User: The target is a bacterial SRPBCC domain-containing protein.

Target sequence: MSAKTTRRFFSRETEVEVDIHAAAATVWALLTDGAAYPRWTATVVSLEGKIAVGERLKLRSSLDPKRTFTLKVRVCEAQERLVWGDAMGQRTYELASSAPGVVRFRMHEKIGGPIFPLFASMIPPFDESFDRFAADLKKEAETRAHDGAPRGEPAGSA

Starting minibinder: MRPVELSPEVEAEAERLIRASAKQLREISGFDTPDGRRRLKRLVRRRIRRLKSQGPERNRRVRLLVRFFEKLLDRLDR

Folding the sequences together gives this model.
Amino acid sequence: MSAKTTRRFFSRETEVEVDIHAAAATVWALLTDGAAYPRWTATVVSLEGKIAVGERLKLRSSLDPKRTFTLKVRVCEAQERLVWGDAMGQRTYELASSAPGVVRFRMHEKIGGPIFPLFASMIPPFDESFDRFAADLKKEAETRAHDGAPRGEPAGSA
Amino acid sequence: MRPVELSPEVEAEAERLIRASAKQLREISGFDTPDGRRRLKRLVRRRIRRLKSQGPERNRRVRLLVRFFEKLLDRLDR
Repeated sequence: MSAKTTRRFFSRETEVEVDIHAAAATVWALLTDGAAYPRWTATVVSLEGKIAVGERLKLRSSLDPKRTFTLKVRVCEAQERLVWGDAMGQRTYELASSAPGVVRFRMHEKIGGPIFPLFASMIPPFDESFDRFAADLKKEAETRAHDGAPRGEPAGSA
Repeated sequence: MRPVELSPEVEAEAERLIRASAKQLREISGFDTPDGRRRLKRLVRRRIRRLKSQGPERNRRVRLLVRFFEKLLDRLDR
């Protein structure tokens, strides 16, 4: 997989897609458990807040770990689409059926607006971070699917 | 200072960009302080310089963008 960046004067878009051999529900659970992100991806230092439309999240990214970004959840359509953003950018996660037992994961971010050109040259490329996020997500989701990751064992499960 | 004549349509677009930039800036923390404002003005001046020094652009987009950022700089000086 390889992330792709499109550059415009007032915006920059980066996206990556990958096929994940897991159920959409498994991938969705990972995407919507913000506190757990640092346990399965090296690209996120922390993500605090409830992932539900209208809620605000606090993100610290490995790309800029000293800065905390406040993001508002704009769309949260179960097992299909998760969107959040701030004044400068918007992150979109999408899941679509690709084949039985395979889900197509798409990650897209657009940074832009009238003041974007002031910061464009100072914003590092996202391509490697996107590739790593997608790879980390794929690895974790497929591990859970392969190992029978259901936690709710009958009697005696925690 | 070089007189740059802009069409009424281009001038209107510059005004729309200024209003949108003010809106976007209100939603971004860190530029409300004297230090933050100084940093922002420095970025605006650098961008104007890059636009002007990347070579003479005959198209209206470059002239629009320079005009837009000059207006933005004026607002930040208040």

All structures and binding changes here are computed predictions, not measurements.

The binder's Q24, in helix 1, hydrogen-bonds to the backbone of target A87, G112 and I115 and rests against G113, P114 and I115. Tell me if Q24S compromises binding.

Model: Yes, predicted binding is severely compromised, so the starting design remains the parent, the design that receives the next swap. The mutant has no reliable placement on the target. Serine is probably too short to reach the backbone groups that glutamine's amide bridges.

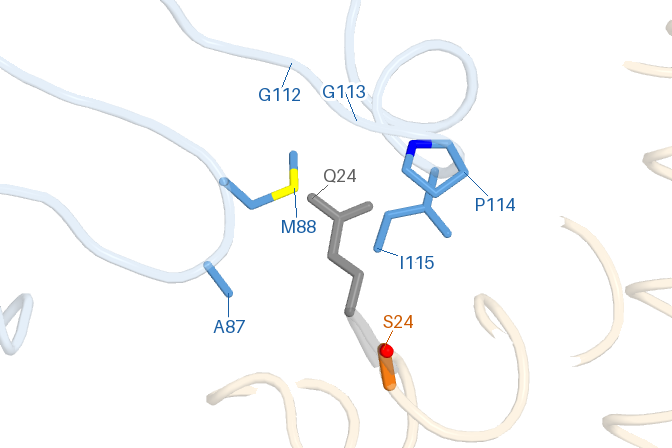
Q24S overlaid on the parent's pose, with the old side chain gray, the new one orange, and target A87, M88 and G112 to I115 blue. Each close-up shows one of several predicted models, with close polar atoms joined by dashes; the description keeps to bonds found in a majority of the models.

User: Binder L65, in helix 3, lies against target F9 and F10. Does L65V reduce affinity for the target?

Model: Yes, it sharply reduces predicted affinity, and the parent keeps L65. No dependable bound arrangement emerges. Valine is still hydrophobic, but it is a carbon smaller and may fall short of the two rings.

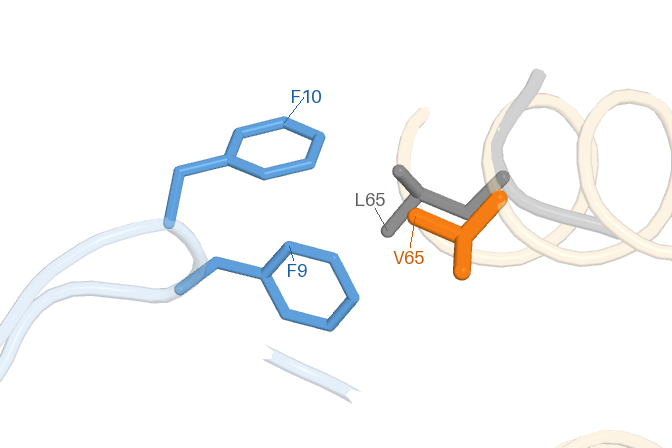
L65V superimposed on the parent's pose, beside target F9 and F10.

User: Binder F68, also in helix 3, touches target P114. Classify F68L as affinity-enhancing, affinity-reducing or neutral.

Model: Strongly affinity-reducing in the prediction, so the swap is dropped. The modelled complex is too uncertain to give contacts. Aromatic faces stack well on proline rings, and leucine probably cannot replace that flat surface.

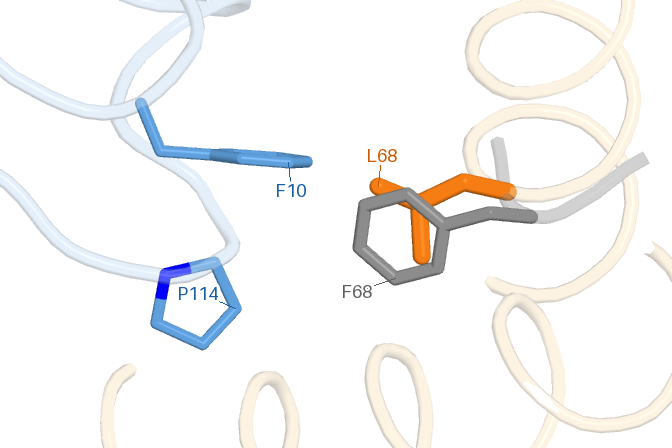
F68L with target F10 and P114.

User: Binder A20 meets the same target P114 from helix 1. Tell me if A20F compromises binding.

Model: Yes, computed binding is far weaker, and A20 stays. The mutant cannot be placed with confidence. A likely explanation is that the space beside the proline fits a methyl group but not a phenyl ring.

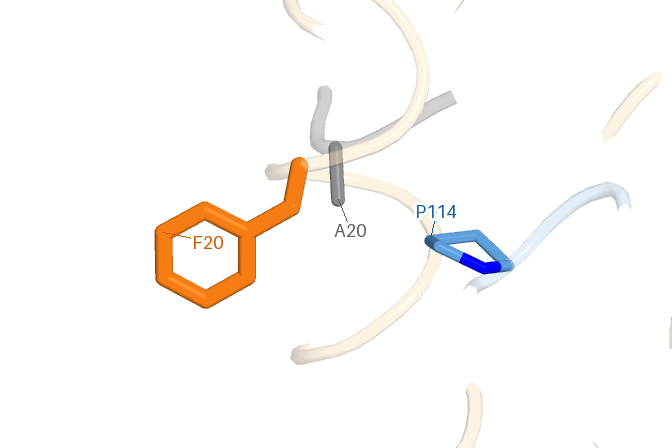
A20F next to target P114.

User: Binder S21, in helix 1, only grazes target P114 and I115, while binder F68 sits on P114. Does S21Y with F68W reduce affinity?

Model: Yes, predicted affinity drops steeply, and neither swap is kept. There is no trustworthy pose to inspect. Both swaps add bulk near the same target loop and may crowd it, but their effects cannot be separated.

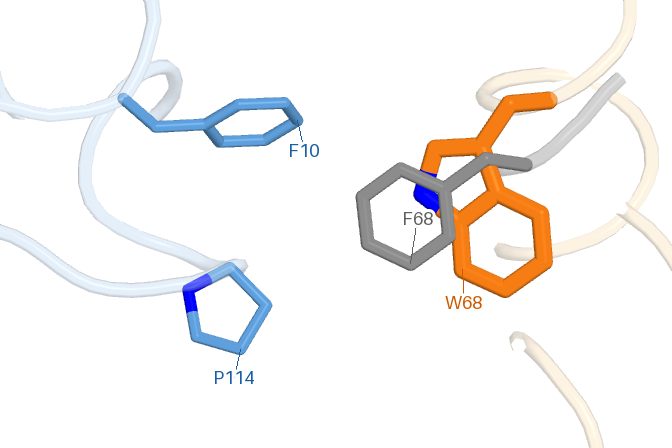
F68W laid onto the parent's pose, with target F10 and P114.

User: Binder L17, in helix 1, leans on target F10. Is L17E affinity-enhancing, affinity-reducing or neutral?

Model: Affinity-reducing, by a wide predicted margin, so the parent stands. The binding geometry is left unresolved. Glutamate would put a charge against a nonpolar ring, probably losing hydrophobic contact while paying to shed water.

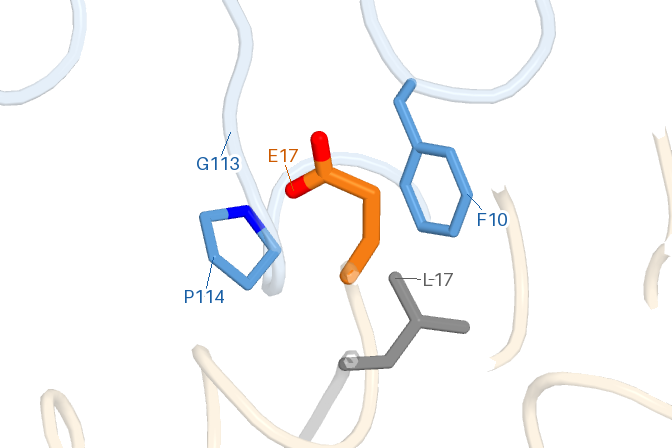
L17E near target F10, G113 and P114.

User: Binder R47, in helix 2, lies along target F9, P117 and L118, and binder A20 touches P114. Tell me if A20F with R47I compromises binding.

Model: Yes, binding is predicted to suffer badly, and both swaps are discarded. No convincing complex is modelled. A20F already causes a large loss alone, so this says little about isoleucine at position 47.

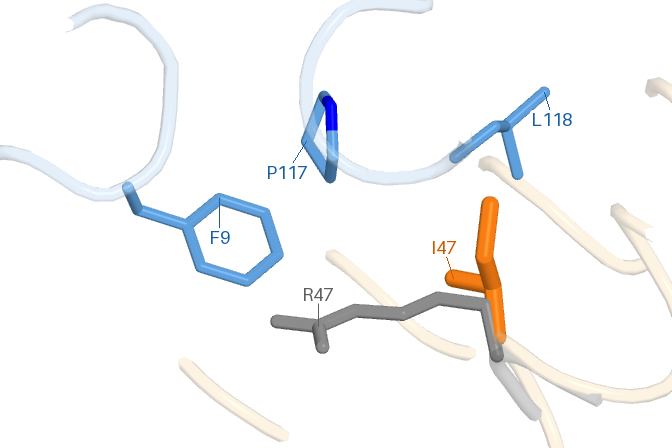
R47I overlaid on the parent's pose, with target F9, P117 and L118.

User: Binder I28, in the loop after helix 1, contacts target M88. Does I28M reduce affinity?

Model: No, it greatly raises predicted affinity, and this mutant becomes the parent. M28 keeps the contact with target M88 and also reaches I115. Methionine is longer and more flexible than isoleucine, which probably lets it fill the nonpolar space between these two target loops.

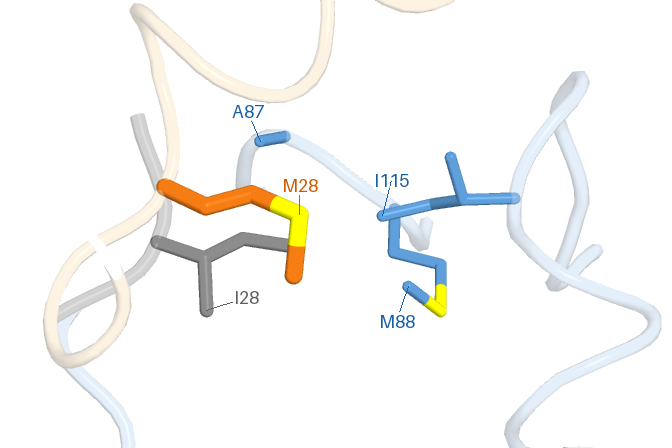
I28M among target A87, M88 and I115.

User: In this parent, binder S21 rests on target P114, and binder R47 on target F9 and L118. How would you classify S21G with R47K?

Model: Neutral in the prediction, so the I28M parent stays. G21 only brushes target P114 and I115, K47 lies against P117 and L118, and binder L51 picks up target F9. Lysine preserves a long, positively charged side chain, and the contacts seem simply redistributed, though opposing effects could be cancelling.

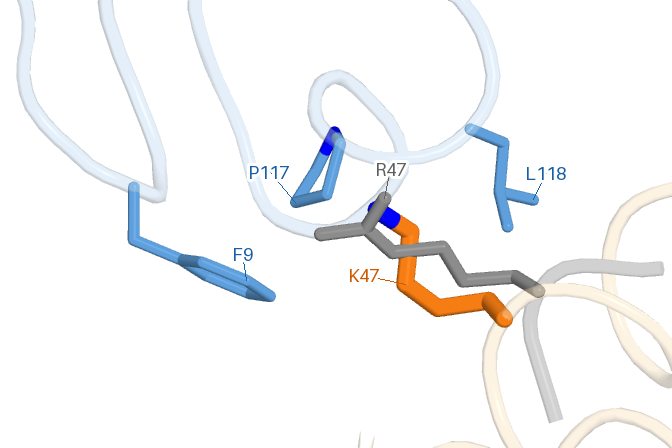
R47K beside target F9, P117 and L118.

User: Binder Q24 still hydrogen-bonds to the backbone of target A87, G112 and I115, and the binder's loop residue F31 touches target F119. Tell me if Q24F with F31W compromises binding.

Model: Yes, modelled binding is heavily compromised, and the parent is unchanged. The mutant finds no credible pose. Phenylalanine cannot make glutamine's hydrogen bonds, an explanation consistent with Q24S, but the larger ring at 31 may also contribute.

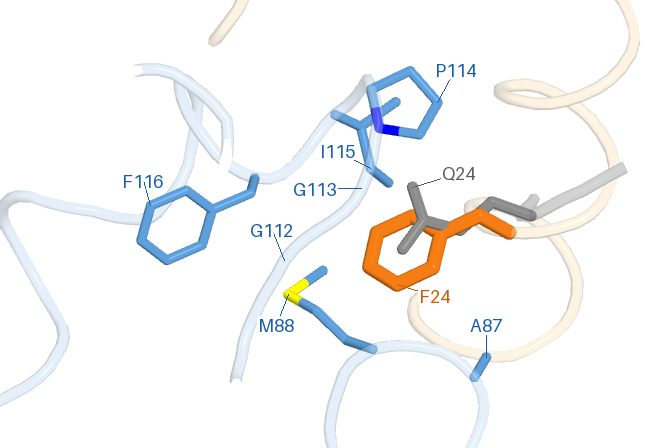
Q24F superimposed on the parent's pose, with target A87, M88 and G112 to F116.

User: Binder R47 contacts target F9 and L118, and binder F68 contacts target P114. Does R47K with F68Y reduce affinity?

Model: No, it raises predicted affinity, and both swaps join I28M in the parent. K47 lies against target P117 and L118 and hydrogen-bonds to the P117 backbone. Y68 touches target F10 and P114 and hydrogen-bonds to the P114 backbone, while binder Q24 regains contact with P114.

Proline's backbone carbonyl accepts hydrogen bonds, so lysine's amine and tyrosine's hydroxyl plausibly supply well-placed donors. The neutral result for R47K with S21G hints that tyrosine matters, but neither swap appears alone, so the credit belongs to the pair.

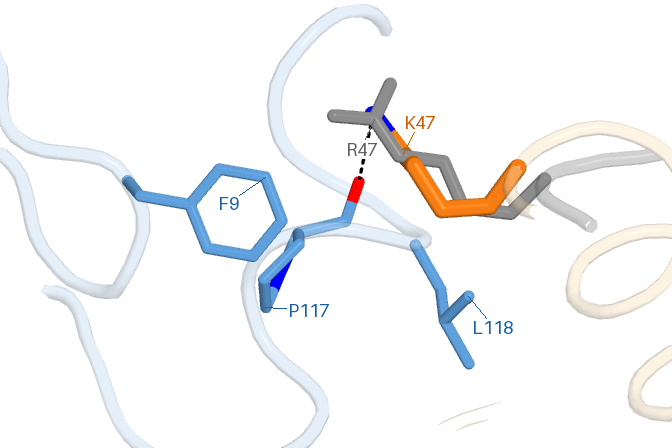
R47K with target F9, P117 and L118.

User: The binder's loop residue S7 has no consistent target contact, while its L65 sits against target F9 and F10. Classify S7T with L65I.

Model: Neutral for predicted affinity, and neither is carried forward. T7 makes no lasting contact either, and I65 touches both rings. Isoleucine branches like valine but matches leucine in size, suggesting that L65V suffers from lost bulk, although the parents differ.

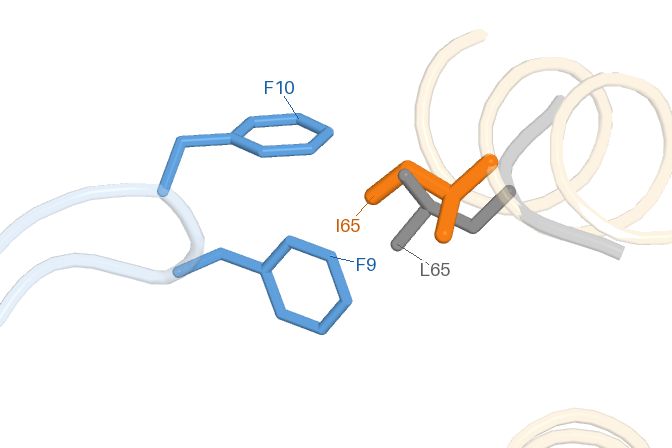
L65I beside target F9 and F10.

User: Binder S29, in a loop, makes no stable contact, and binder V44, in helix 2, meets target L118. Tell me if S29E with V44T compromises binding.

Model: No, predicted binding is intact but about level, so the parent stays. E29 does not engage the target, and T44 only skims L118. Threonine has valine's shape with more polarity, and its tolerance suggests that this contact is secondary.

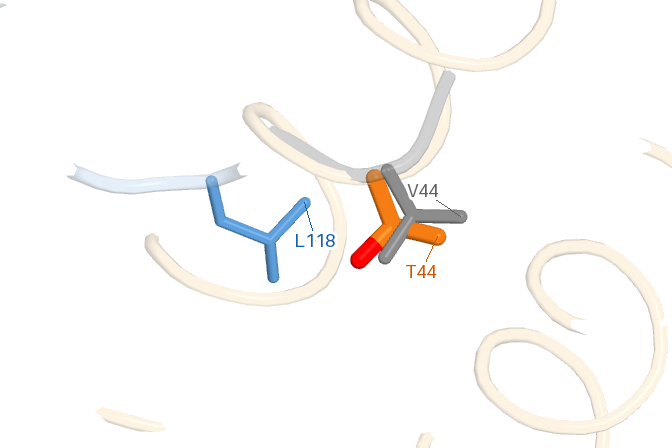
V44T next to target L118.

User: Binder S21 touches target P114, and binder R39, in helix 2, just reaches target F119 and M122. Does S21G with R39F reduce affinity?

Model: No, it leaves computed affinity about as it is, and the swaps are set aside. F39 settles on target M122, while G21 grazes P114 and I115. Binder M28 gains target F119 and binder L72 gains I115, but binder A20, E27 and Y68 lose target P114, A87 and F10, respectively. The gains and losses may offset each other.

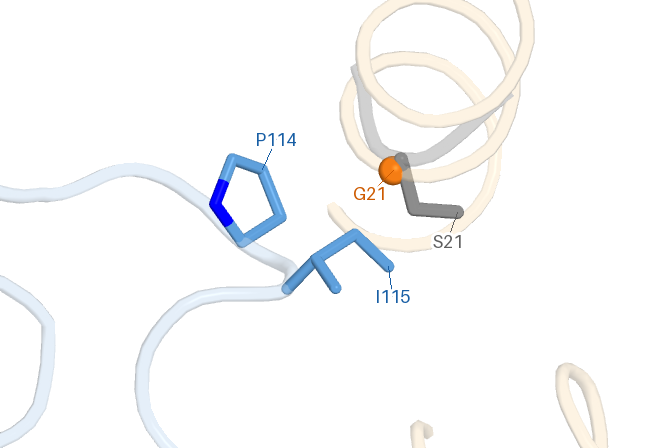
S21G with target P114 and I115.

User: Binder L17 contacts target F10, and binder F69, in helix 3, nestles against target F9, P117 and L118. Classify L17Q with F69Y.

Model: Strongly affinity-reducing, as modelled, so both are rejected. The pose is too doubtful to interpret. Each swap brings a polar group to a hydrophobic contact, where it may lack a hydrogen-bond partner. That fits L17E, but either swap could be responsible.

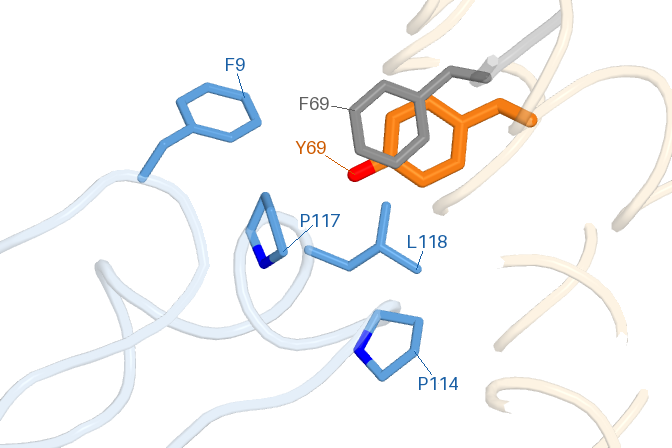
F69Y laid onto the parent's pose, with target F9, P114, P117 and L118.

User: Binder E27, at the end of helix 1, rests against target A87. Tell me if E27G compromises binding.

Model: No, binding is expected to stay about the same, and the parent keeps E27. G27 hardly reaches A87, so neither glutamate's charge nor its packing appears essential.

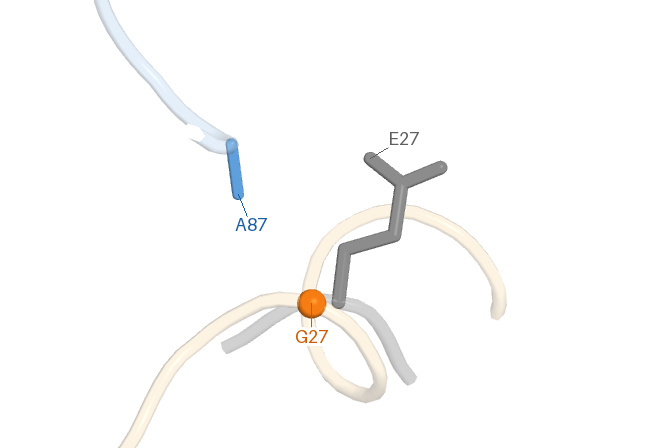
E27G near target A87.

User: Binder L43, in helix 2, touches target L118, F119 and M122. Does L43F reduce affinity?

Model: Yes, it reduces predicted affinity, and L43 is retained. F43 touches the same target residues, so the contacts do not explain the loss. The rigid ring may fit this helical surface less comfortably than leucine.

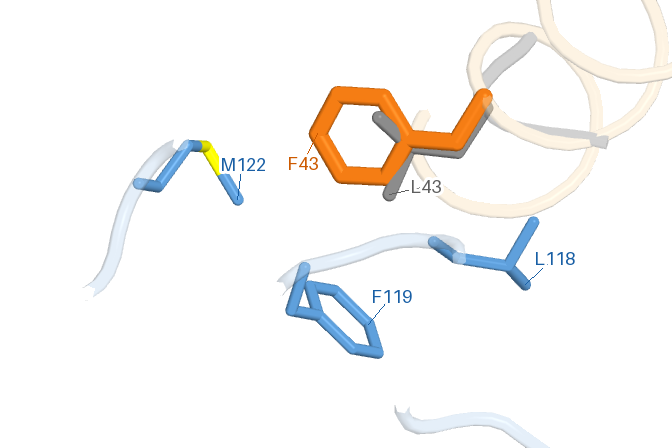
L43F against target L118, F119 and M122.

User: Which design is best overall?

Model: The one carrying I28M, R47K and F68Y. It is predicted to bind far better than the starting design, with a confidently modelled interface.

Final sequence: MRPVELSPEVEAEAERLIRASAKQLREMSGFDTPDGRRRLKRLVRRKIRRLKSQGPERNRRVRLLVRYFEKLLDRLDR

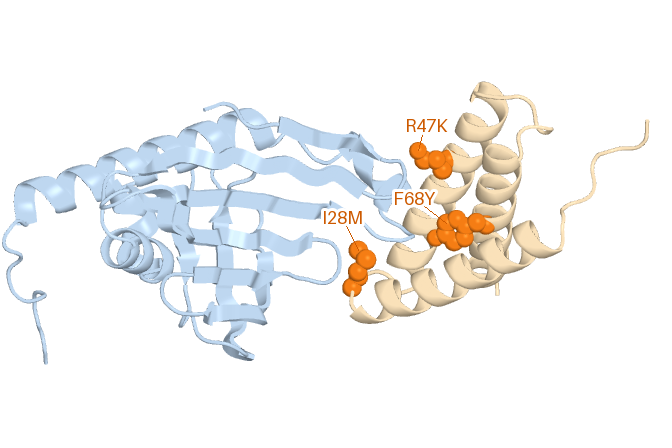
The final complex, with the target pale blue, the binder pale orange and the side chains that differ from the start as orange spheres.

User: What does this target want from a binder?

Model: The predictions favor closely fitted hydrophobic side chains, together with hydrogen bonds to the target's exposed backbone. Glutamine at binder position 24 bridges the backbone of target A87, G112 and I115, and flexible methionine at 28 spans target M88 and I115. Lysine at 47 and tyrosine at 68, favored as a pair, bond to the backbone of target P117 and P114.

Around these, the predictions favor nonpolar cover for target F9 and F10: leucine at binder position 17, leucine or isoleucine at 65, and phenylalanine at 69. Small alanine suits position 20, and leucine at 43 suits the target helix bearing L118, F119 and M122. Binder positions 7, 27, 29, 39 and 44 tolerate the swaps tried, as does 21 with glycine.

The changes to avoid are shortening 24 or 65, removing the ring at 68, putting a bulky ring at 20 or 43, and placing an acid at 17. Larger aromatics at 21, 24, 31 or 68 and added polarity at 17 or 69 also look risky, though that evidence comes from paired swaps.